# Antibody swaps against a Dyadobacter single-stranded DNA-binding protein

The binder covers a patch of strands and an adjoining loop, where hydrophobic side chains lie among charged ones. The target is a plasmid-derived single-stranded DNA-binding protein from Dyadobacter, possibly one domain of it, and the binder is an antibody Fv. All structures and binding outcomes here are computed, and none has been measured.

Target: MQNLTIIGNLGDDAKQVDLKDWKPFLAFSVACTRKNKAGESLTQWYNCRTSNLALLEHLTKGKKLHISGRPDFSTFTDKDGEAKVSVNISVDRIDLI

Starting Fv: VH: EVQLVQSGAEVKKPGESLKISCKGSGYTFTDYEMHWVRQAPGQRLEWMGSIDTKKGTTAYNQKFKDRFVFSLDTSVSTAYLQISSLKAEDTAVYYCARSYRNTLAYWGQGTTVTVSS VL: DIQMTQSPSSVSASVGDRVTITCSASQGLWDLLNWYQQKPGKAPKLLIYHVKYLQSGVPSRFSGSGSGTDFTLTISSLQPEDFATYYCQYYWLSRATFGGGTKLEIK

Predicted complex (target, then binder):
Amino acid sequence: MQNLTIIGNLGDDAKQVDLKDWKPFLAFSVACTRKNKAGESLTQWYNCRTSNLALLEHLTKGKKLHISGRPDFSTFTDKDGEAKVSVNISVDRIDLI
Amino acid sequence: EVQLVQSGAEVKKPGESLKISCKGSGYTFTDYEMHWVRQAPGQRLEWMGSIDTKKGTTAYNQKFKDRFVFSLDTSVSTAYLQISSLKAEDTAVYYCARSYRNTLAYWGQGTTVTVSS
Amino acid sequence: DIQMTQSPSSVSASVGDRVTITCSASQGLWDLLNWYQQKPGKAPKLLIYHVKYLQSGVPSRFSGSGSGTDFTLTISSLQPEDFATYYCQYYWLSRATFGGGTKLEIK
Repeated sequence: MQNLTIIGNLGDDAKQVDLKDWKPFLAFSVACTRKNKAGESLTQWYNCRTSNLALLEHLTKGKKLHISGRPDFSTFTDKDGEAKVSVNISVDRIDLI
Repeated sequence: EVQLVQSGAEVKKPGESLKISCKGSGYTFTDYEMHWVRQAPGQRLEWMGSIDTKKGTTAYNQKFKDRFVFSLDTSVSTAYLQISSLKAEDTAVYYCARSYRNTLAYWGQGTTVTVSS
Repeated sequence: DIQMTQSPSSVSASVGDRVTITCSASQGLWDLLNWYQQKPGKAPKLLIYHVKYLQSGVPSRFSGSGSGTDFTLTISSLQPEDFATYYCQYYWLSRATFGGGTKLEIK
């Protein structure tokens, strides 16, 4: 079992996703920002989904969220050729702060 | 029947502005996002951005965050693309496209914009 | 944003040939990959949605496959009316990124 807990802010309003042969879900991105040794802001984005469609009108841009769920990680190369990690969370619990 | 009808072709000079309209019919306008897609002559499709037709919130491709503005008039089921300070490189066909279940299933006929001195 | 790399950029083939076009996403989150056909002077037309499902009215010679980051459009027996440019597109969180396109020329 893997679990990841984050606190961050919604990047944009959540959107309903209607994928063929899947139950509908809400998709949204959460930003967690920290500073490195040089004082530069570093933002980690998390791609989240929840089956709780009732949250659609409440998950609006900028809202602060406490999220826990099951993570999935993958790697990709961005437009500048840098290796990056995509972090996906299947949300088990979400609290608006 | 879902239809998207765009305003007619435009011939402009550099530095001018224009506003392209996209009128939707045959559906509830505020239920689906509207997207804008550009295609320069002989070139690939470029996604420019989208607008949530209920809330008015926009998402722009970073390339098009300057000089390009999406807007709505929901009373007439119409989305707009405004381009200011036109450049020769803005010569293209501009399409509106309506979302459906995470696809762009419905497209306008395109608006040809020619910018020349 | 998610980037789409499409190959080949062009292909020349004969009627009856099997043609394969590939599309790679910079990251794969969901099966939200669509394919569009565009003929000269016309708006794009949705061909295949969510990787593998044919849009209504699309001939069965078209098929889509793939998962994760790598996706394929296949035309099993090329017809003269299939001369067009084909685009993949990933649709996520109100963003709809297109691949670079593949021009299909019929010999």

Numbering runs sequentially along each chain. Binder residues are marked VH or VL, and unmarked residues belong to the target. Each mutant is compared with the parent sequence, the best design so far.

## VL L32F

Problem: What does phenylalanine do in place of this CDR-L1 leucine?

Solution: The mutant ranks worse. VL L32 packs against V17 and L19, whereas the mutant cannot be placed with confidence. A rigid ring may be too bulky here.

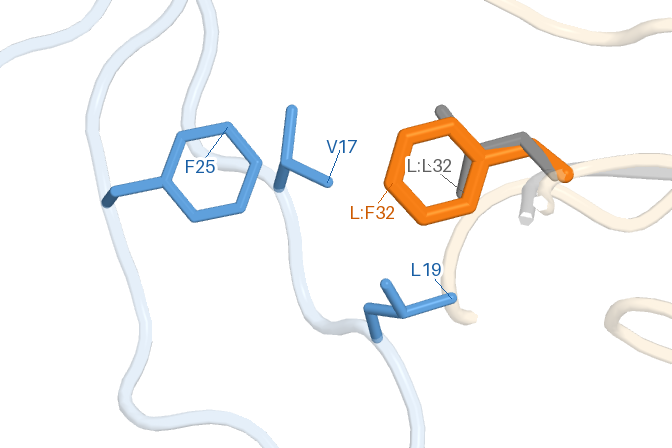
VL L32F overlaid on the parent's pose near V17, L19 and F25, with the old side chain gray, the new one orange and target residues blue. Throughout, dashed lines are the polar contacts of just the one model drawn; only those that persist from model to model count as bonds in the text.

## VL L32T

Problem: How does threonine fare at the same position?

Solution: Predicted affinity rises, and this becomes the parent sequence. VL T32 keeps L19 but gives up V17. VL W30 trades R49 for A27, VL S94 gains K15, and VL Q3 and VL W92 lose K79 and A27, respectively. A smaller side chain may let the loop settle differently.

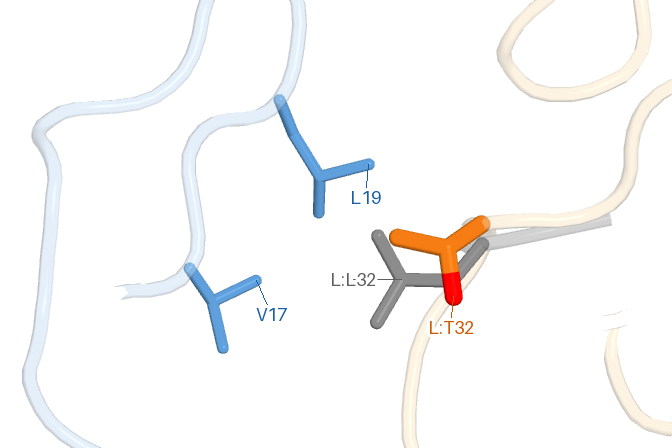
VL L32T beside V17 and L19.

## VL W30I

Problem: What happens when this CDR-L1 tryptophan becomes isoleucine?

Solution: The mutant is predicted to bind far more weakly. VL W30 rests on F25 and A27, and the swap leaves no reliable pose. This surface probably needs a broad aromatic face, which isoleucine lacks.

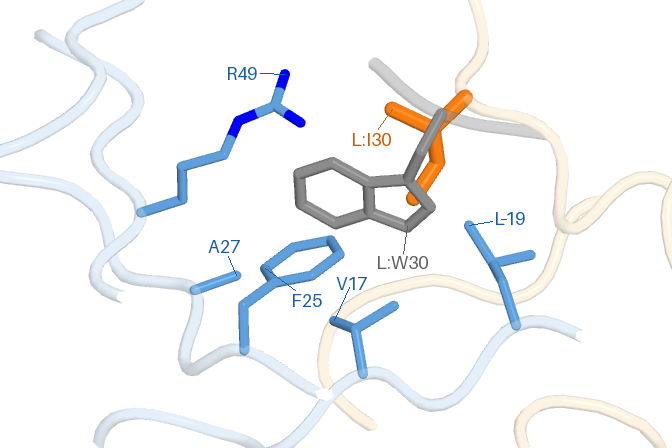
VL W30I overlaid on the parent's pose near F25, A27 and R49.

## VL Y53I

Problem: How does isoleucine compare with this CDR-L2 tyrosine?

Solution: It ranks far worse. VL Y53 packs against K20 and hydrogen-bonds to D21 in the target's loop. The mutant's placement is uncertain, but isoleucine has neither a ring to lay along the lysine nor a hydroxyl for the aspartate.

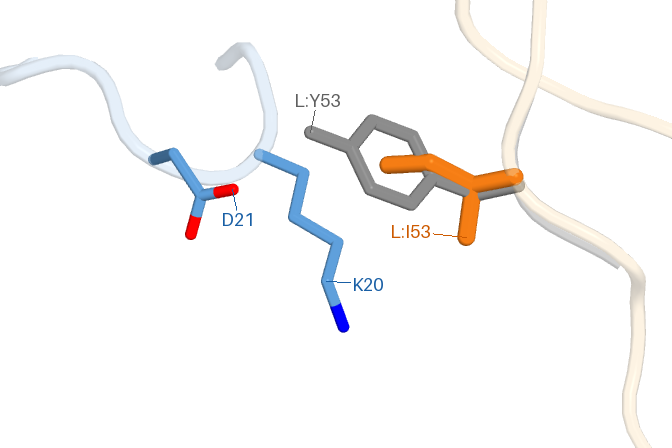
VL Y53I overlaid on the parent's pose near K20 and D21.

## VH R101S + VL L93F + VL S94L

Problem: What follows from changing both CDR3 loops at once?

Solution: The mutant comes out behind in the prediction. In the parent, VH R101 touches D18, VL L93 touches A27 and VL S94 touches K15. No dependable pose emerges afterward. Removing a positive charge near D18 or crowding CDR-L3 could be responsible, but the effects cannot be separated.

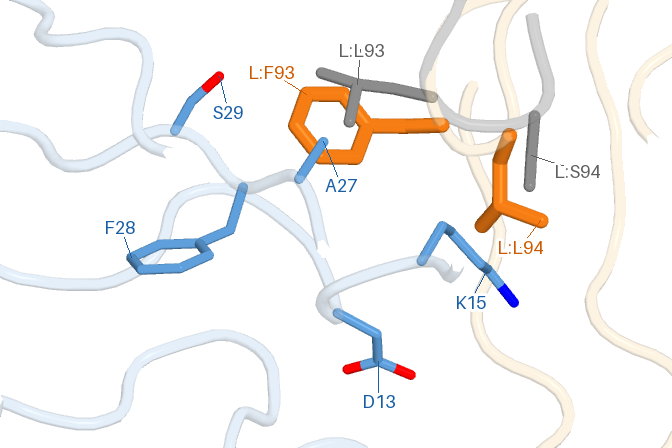
VL L93F and VL S94L near K15, A27, F28 and S29.

## VL H50T

Problem: What is the effect of threonine replacing this CDR-L2 histidine?

Solution: Predicted affinity falls sharply. VL H50 packs on L19 and hydrogen-bonds to the K20 backbone, while the mutant has no trustworthy pose. Threonine can form hydrogen bonds too, but is probably too short to do both jobs.

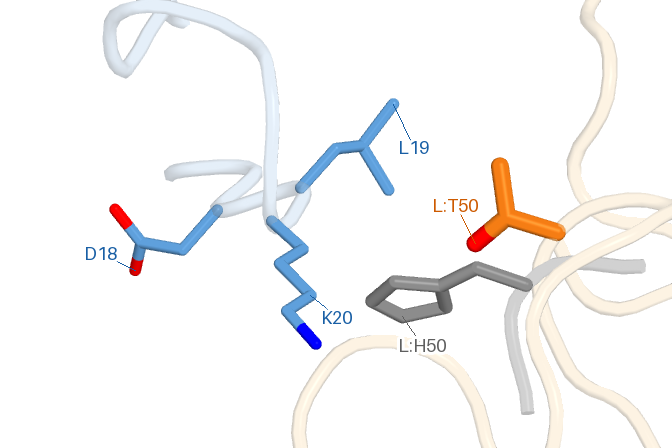
VL H50T near D18, L19 and K20.

## VL W30Y

Problem: How does tyrosine perform in place of the CDR-L1 tryptophan?

Solution: It comes out ahead in the prediction and joins the parent sequence. VL Y30 keeps F25, lets go of A27, and both packs against and hydrogen-bonds to R49. VL W92 gains V17 and A27, and VL L93 takes over packing on K15 from VL S94. Tyrosine seems to preserve the aromatic face that isoleucine lacks while offering the arginine a polar partner.

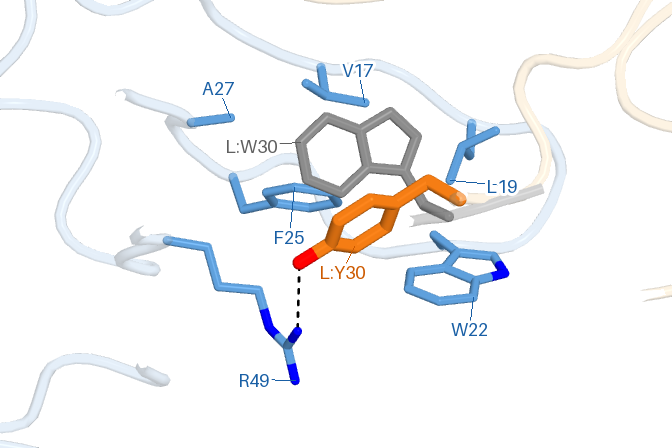
VL W30Y near F25, A27 and R49.

## VL T32R

Problem: What does arginine do at this CDR-L1 position?

Solution: The swap is expected to reduce affinity greatly. VL T32 sits against L19, and the arginine mutant cannot be positioned reliably. Together with phenylalanine, this suggests a tight space, and a charge would also suit the hydrophobic surroundings poorly.

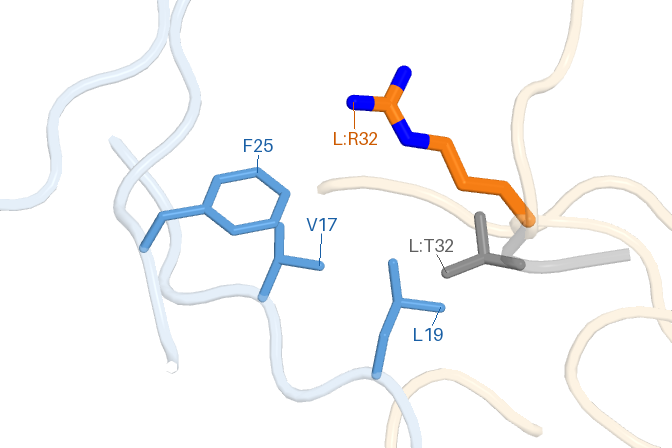
VL T32R overlaid on the parent's pose near V17, L19 and F25.

## VH S99D + VH N102G + VL Y30W

Problem: How do two CDR-H3 swaps fare alongside a return to tryptophan in CDR-L1?

Solution: The combination ranks far worse. In the parent, VH S99 has no lasting target contact, VH N102 hydrogen-bonds to the D18 backbone, and VL Y30 engages F25 and R49. The mutant's pose is unresolved. Both hydrogen-bonding side chains are replaced and an acid is added, so no single swap can be blamed.

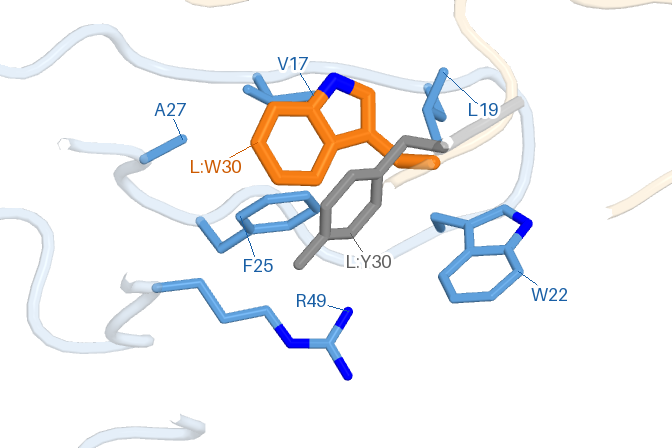
VL Y30W near W22, F25 and R49.

## VL S94A

Problem: What happens when this CDR-L3 serine loses its hydroxyl?

Solution: The mutant ranks about the same, and the parent sequence stays. VL S94 hydrogen-bonds to K15 in the current parent, while alanine only grazes it. The bond appears dispensable, perhaps because K15 has acidic partners on VH.

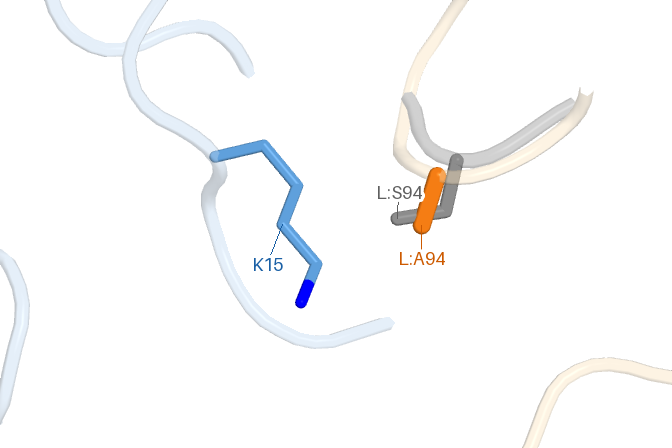
VL S94A beside K15.

## VL D31P

Problem: How does proline compare with this CDR-L1 aspartate?

Solution: The mutant is predicted to bind more tightly and becomes the parent sequence. VL D31 hardly reaches L19, whereas proline packs against both L19 and W22. Its compact nonpolar ring plausibly suits these side chains better than a charge does, and may also stiffen CDR-L1.

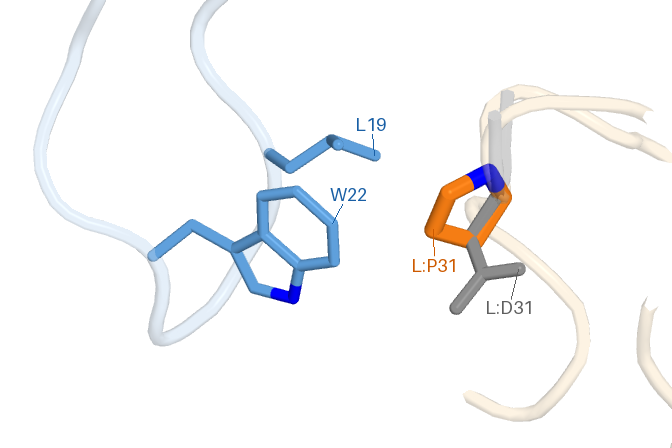
VL D31P beside L19 and W22.

## VL P31L

Problem: What does leucine do in the proline's place?

Solution: Predicted affinity falls steeply. Leucine loses W22 and only brushes L19. VL Y30 also loses W22, VL T32 loses L19, and VH R101 loses a hydrogen bond to the D18 backbone. Hydrophobicity alone seems insufficient: proline's shape may hold its neighbors in position.

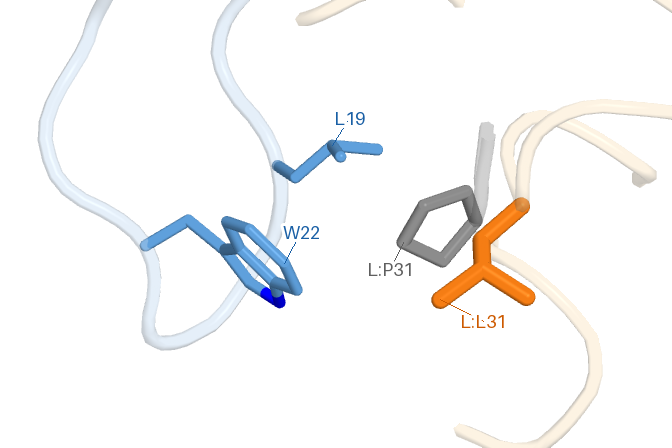
VL P31L beside L19 and W22.

## VH D52I

Problem: What is the effect of isoleucine replacing this CDR-H2 aspartate?

Solution: The mutant comes out behind in the prediction. The salt bridge from VH D52 to K15 gives way to a glancing contact. The VH E33 salt bridge and VL S94 hydrogen bond to K15 also vanish, as does the VH R101 bond to the D18 backbone. The aspartate may hold the lysine where other partners can reach it.

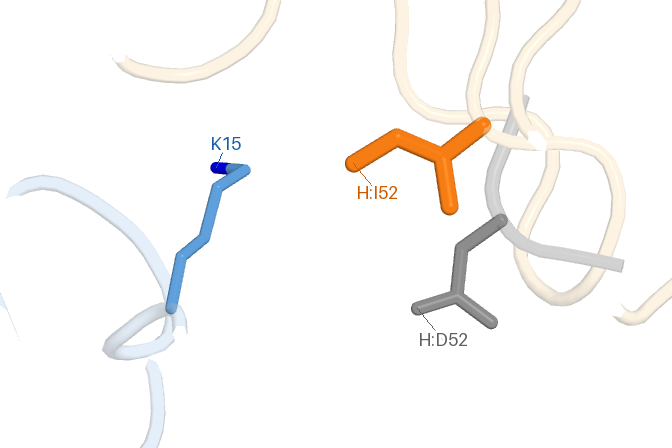
VH D52I beside K15.

## VH E33D + VH N102S + VL L29I

Problem: How do conservative swaps in CDR-H1, CDR-H3 and CDR-L1 fare together?

Solution: They are expected to enhance affinity, and all three enter the parent sequence. The shorter VH D33 loses the salt bridge to K15. VH S102 only skims V17 and D18, and both it and VH R101 lose their hydrogen bonds to the D18 backbone. VL position 29 has no consistent contact before or after. These contacts do not explain the gain, and no swap can be credited alone.

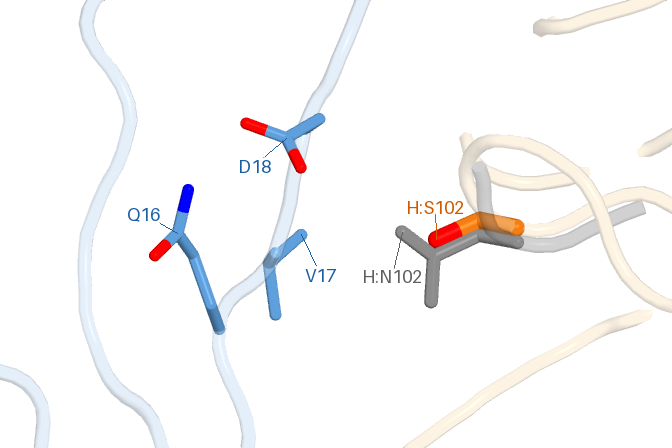
VH N102S near Q16, V17 and D18.

## VL W92L

Problem: What happens when this CDR-L3 tryptophan becomes leucine?

Solution: The mutant ranks far worse. VL W92 spans V17, F25 and A27, while leucine loses F25 and scarcely meets the others. Bridging this hydrophobic strand surface probably takes a large, flat side chain.

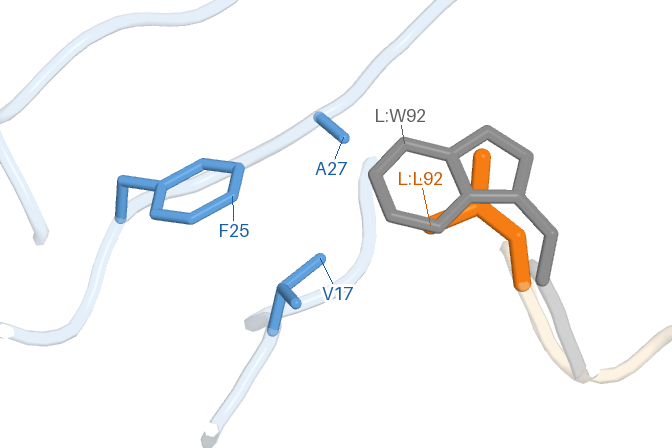
VL W92L near V17, F25 and A27.

## VH R101L + VH S102D + VL Y30W

Problem: What follows from leucine and aspartate in CDR-H3, with tryptophan in CDR-L1?

Solution: The mutant is predicted to bind much more weakly. VH L101 loses most of the arginine's contact with D18, and VH D102, like the serine, only grazes V17 and D18. VL W30 keeps W22 and F25 and adds L19, but packs on R49 without tyrosine's hydrogen bond, while VL P31 loses W22. A more negative loop near D18 may contribute, though the swaps are not isolated.

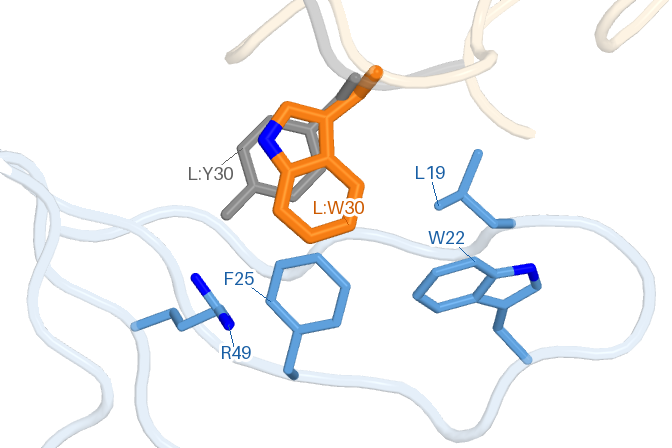
VL Y30W near L19, W22, F25 and R49.

## VL P31S

Problem: How does serine compare with the CDR-L1 proline?

Solution: It comes out far behind in the prediction. VL P31 lies against L19 and W22, and the serine mutant yields no convincing pose. With aspartate and leucine also ranking below proline, the ring's shape and rigidity probably matter more than small size or hydrophobicity alone.

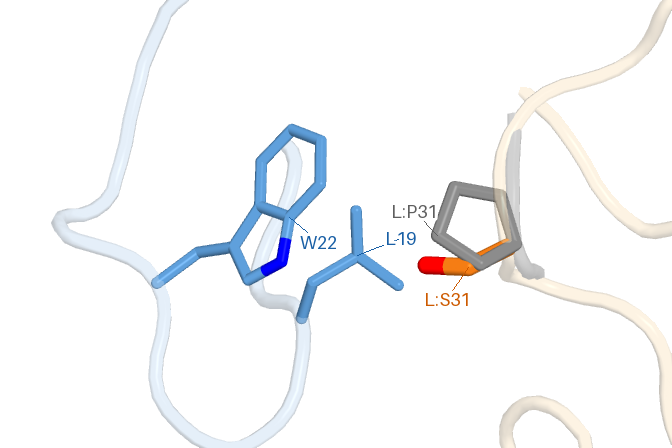
VL P31S overlaid on the parent's pose near L19 and W22.

## What this target wants from a binder

The best design carries VH E33D + VH N102S + VL L29I + VL W30Y + VL D31P + VL L32T. It ranks far better than the starting Fv, with a confidently predicted interface.

Final Fv: VH: EVQLVQSGAEVKKPGESLKISCKGSGYTFTDYDMHWVRQAPGQRLEWMGSIDTKKGTTAYNQKFKDRFVFSLDTSVSTAYLQISSLKAEDTAVYYCARSYRSTLAYWGQGTTVTVSS VL: DIQMTQSPSSVSASVGDRVTITCSASQGIYPTLNWYQQKPGKAPKLLIYHVKYLQSGVPSRFSGSGSGTDFTLTISSLQPEDFATYYCQYYWLSRATFGGGTKLEIK

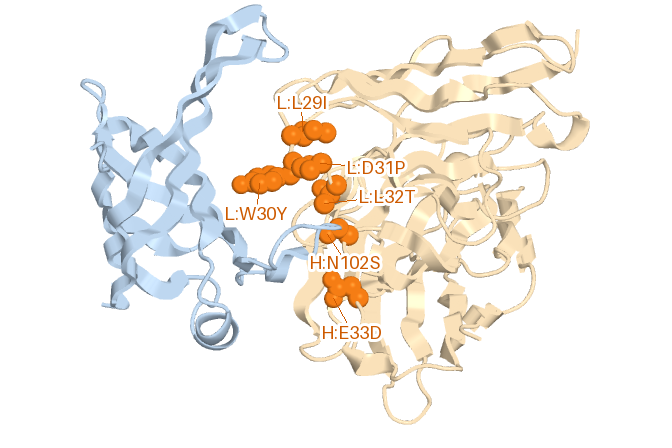
The final complex, with the target pale blue, the binder pale orange and side chains that differ from the start as orange spheres.

The predictions favor a light chain fitted closely to the hydrophobic patch: tryptophan at VL 92 across V17, F25 and A27, tyrosine at VL 30 against W22 and F25 with a hydrogen bond to R49, proline at VL 31 against L19 and W22, and a small threonine at VL 32. Along the L19 to D21 loop, they favor rings that both pack and hydrogen-bond, as VL H50 and VL Y53 do.

At the charged edge, the predictions favor aspartate at VH 52 for K15, while the bonds from VH E33 and VL S94 appear expendable. VH K55 with D13 and VH R101 with D18 persist, though neither is tested alone.

The predictions disfavor bulk at VL 32, replacing proline at VL 31, removing the charge at VH 52, and exchanging the rings at VL 30, 50, 53 or 92 for smaller, nonaromatic side chains.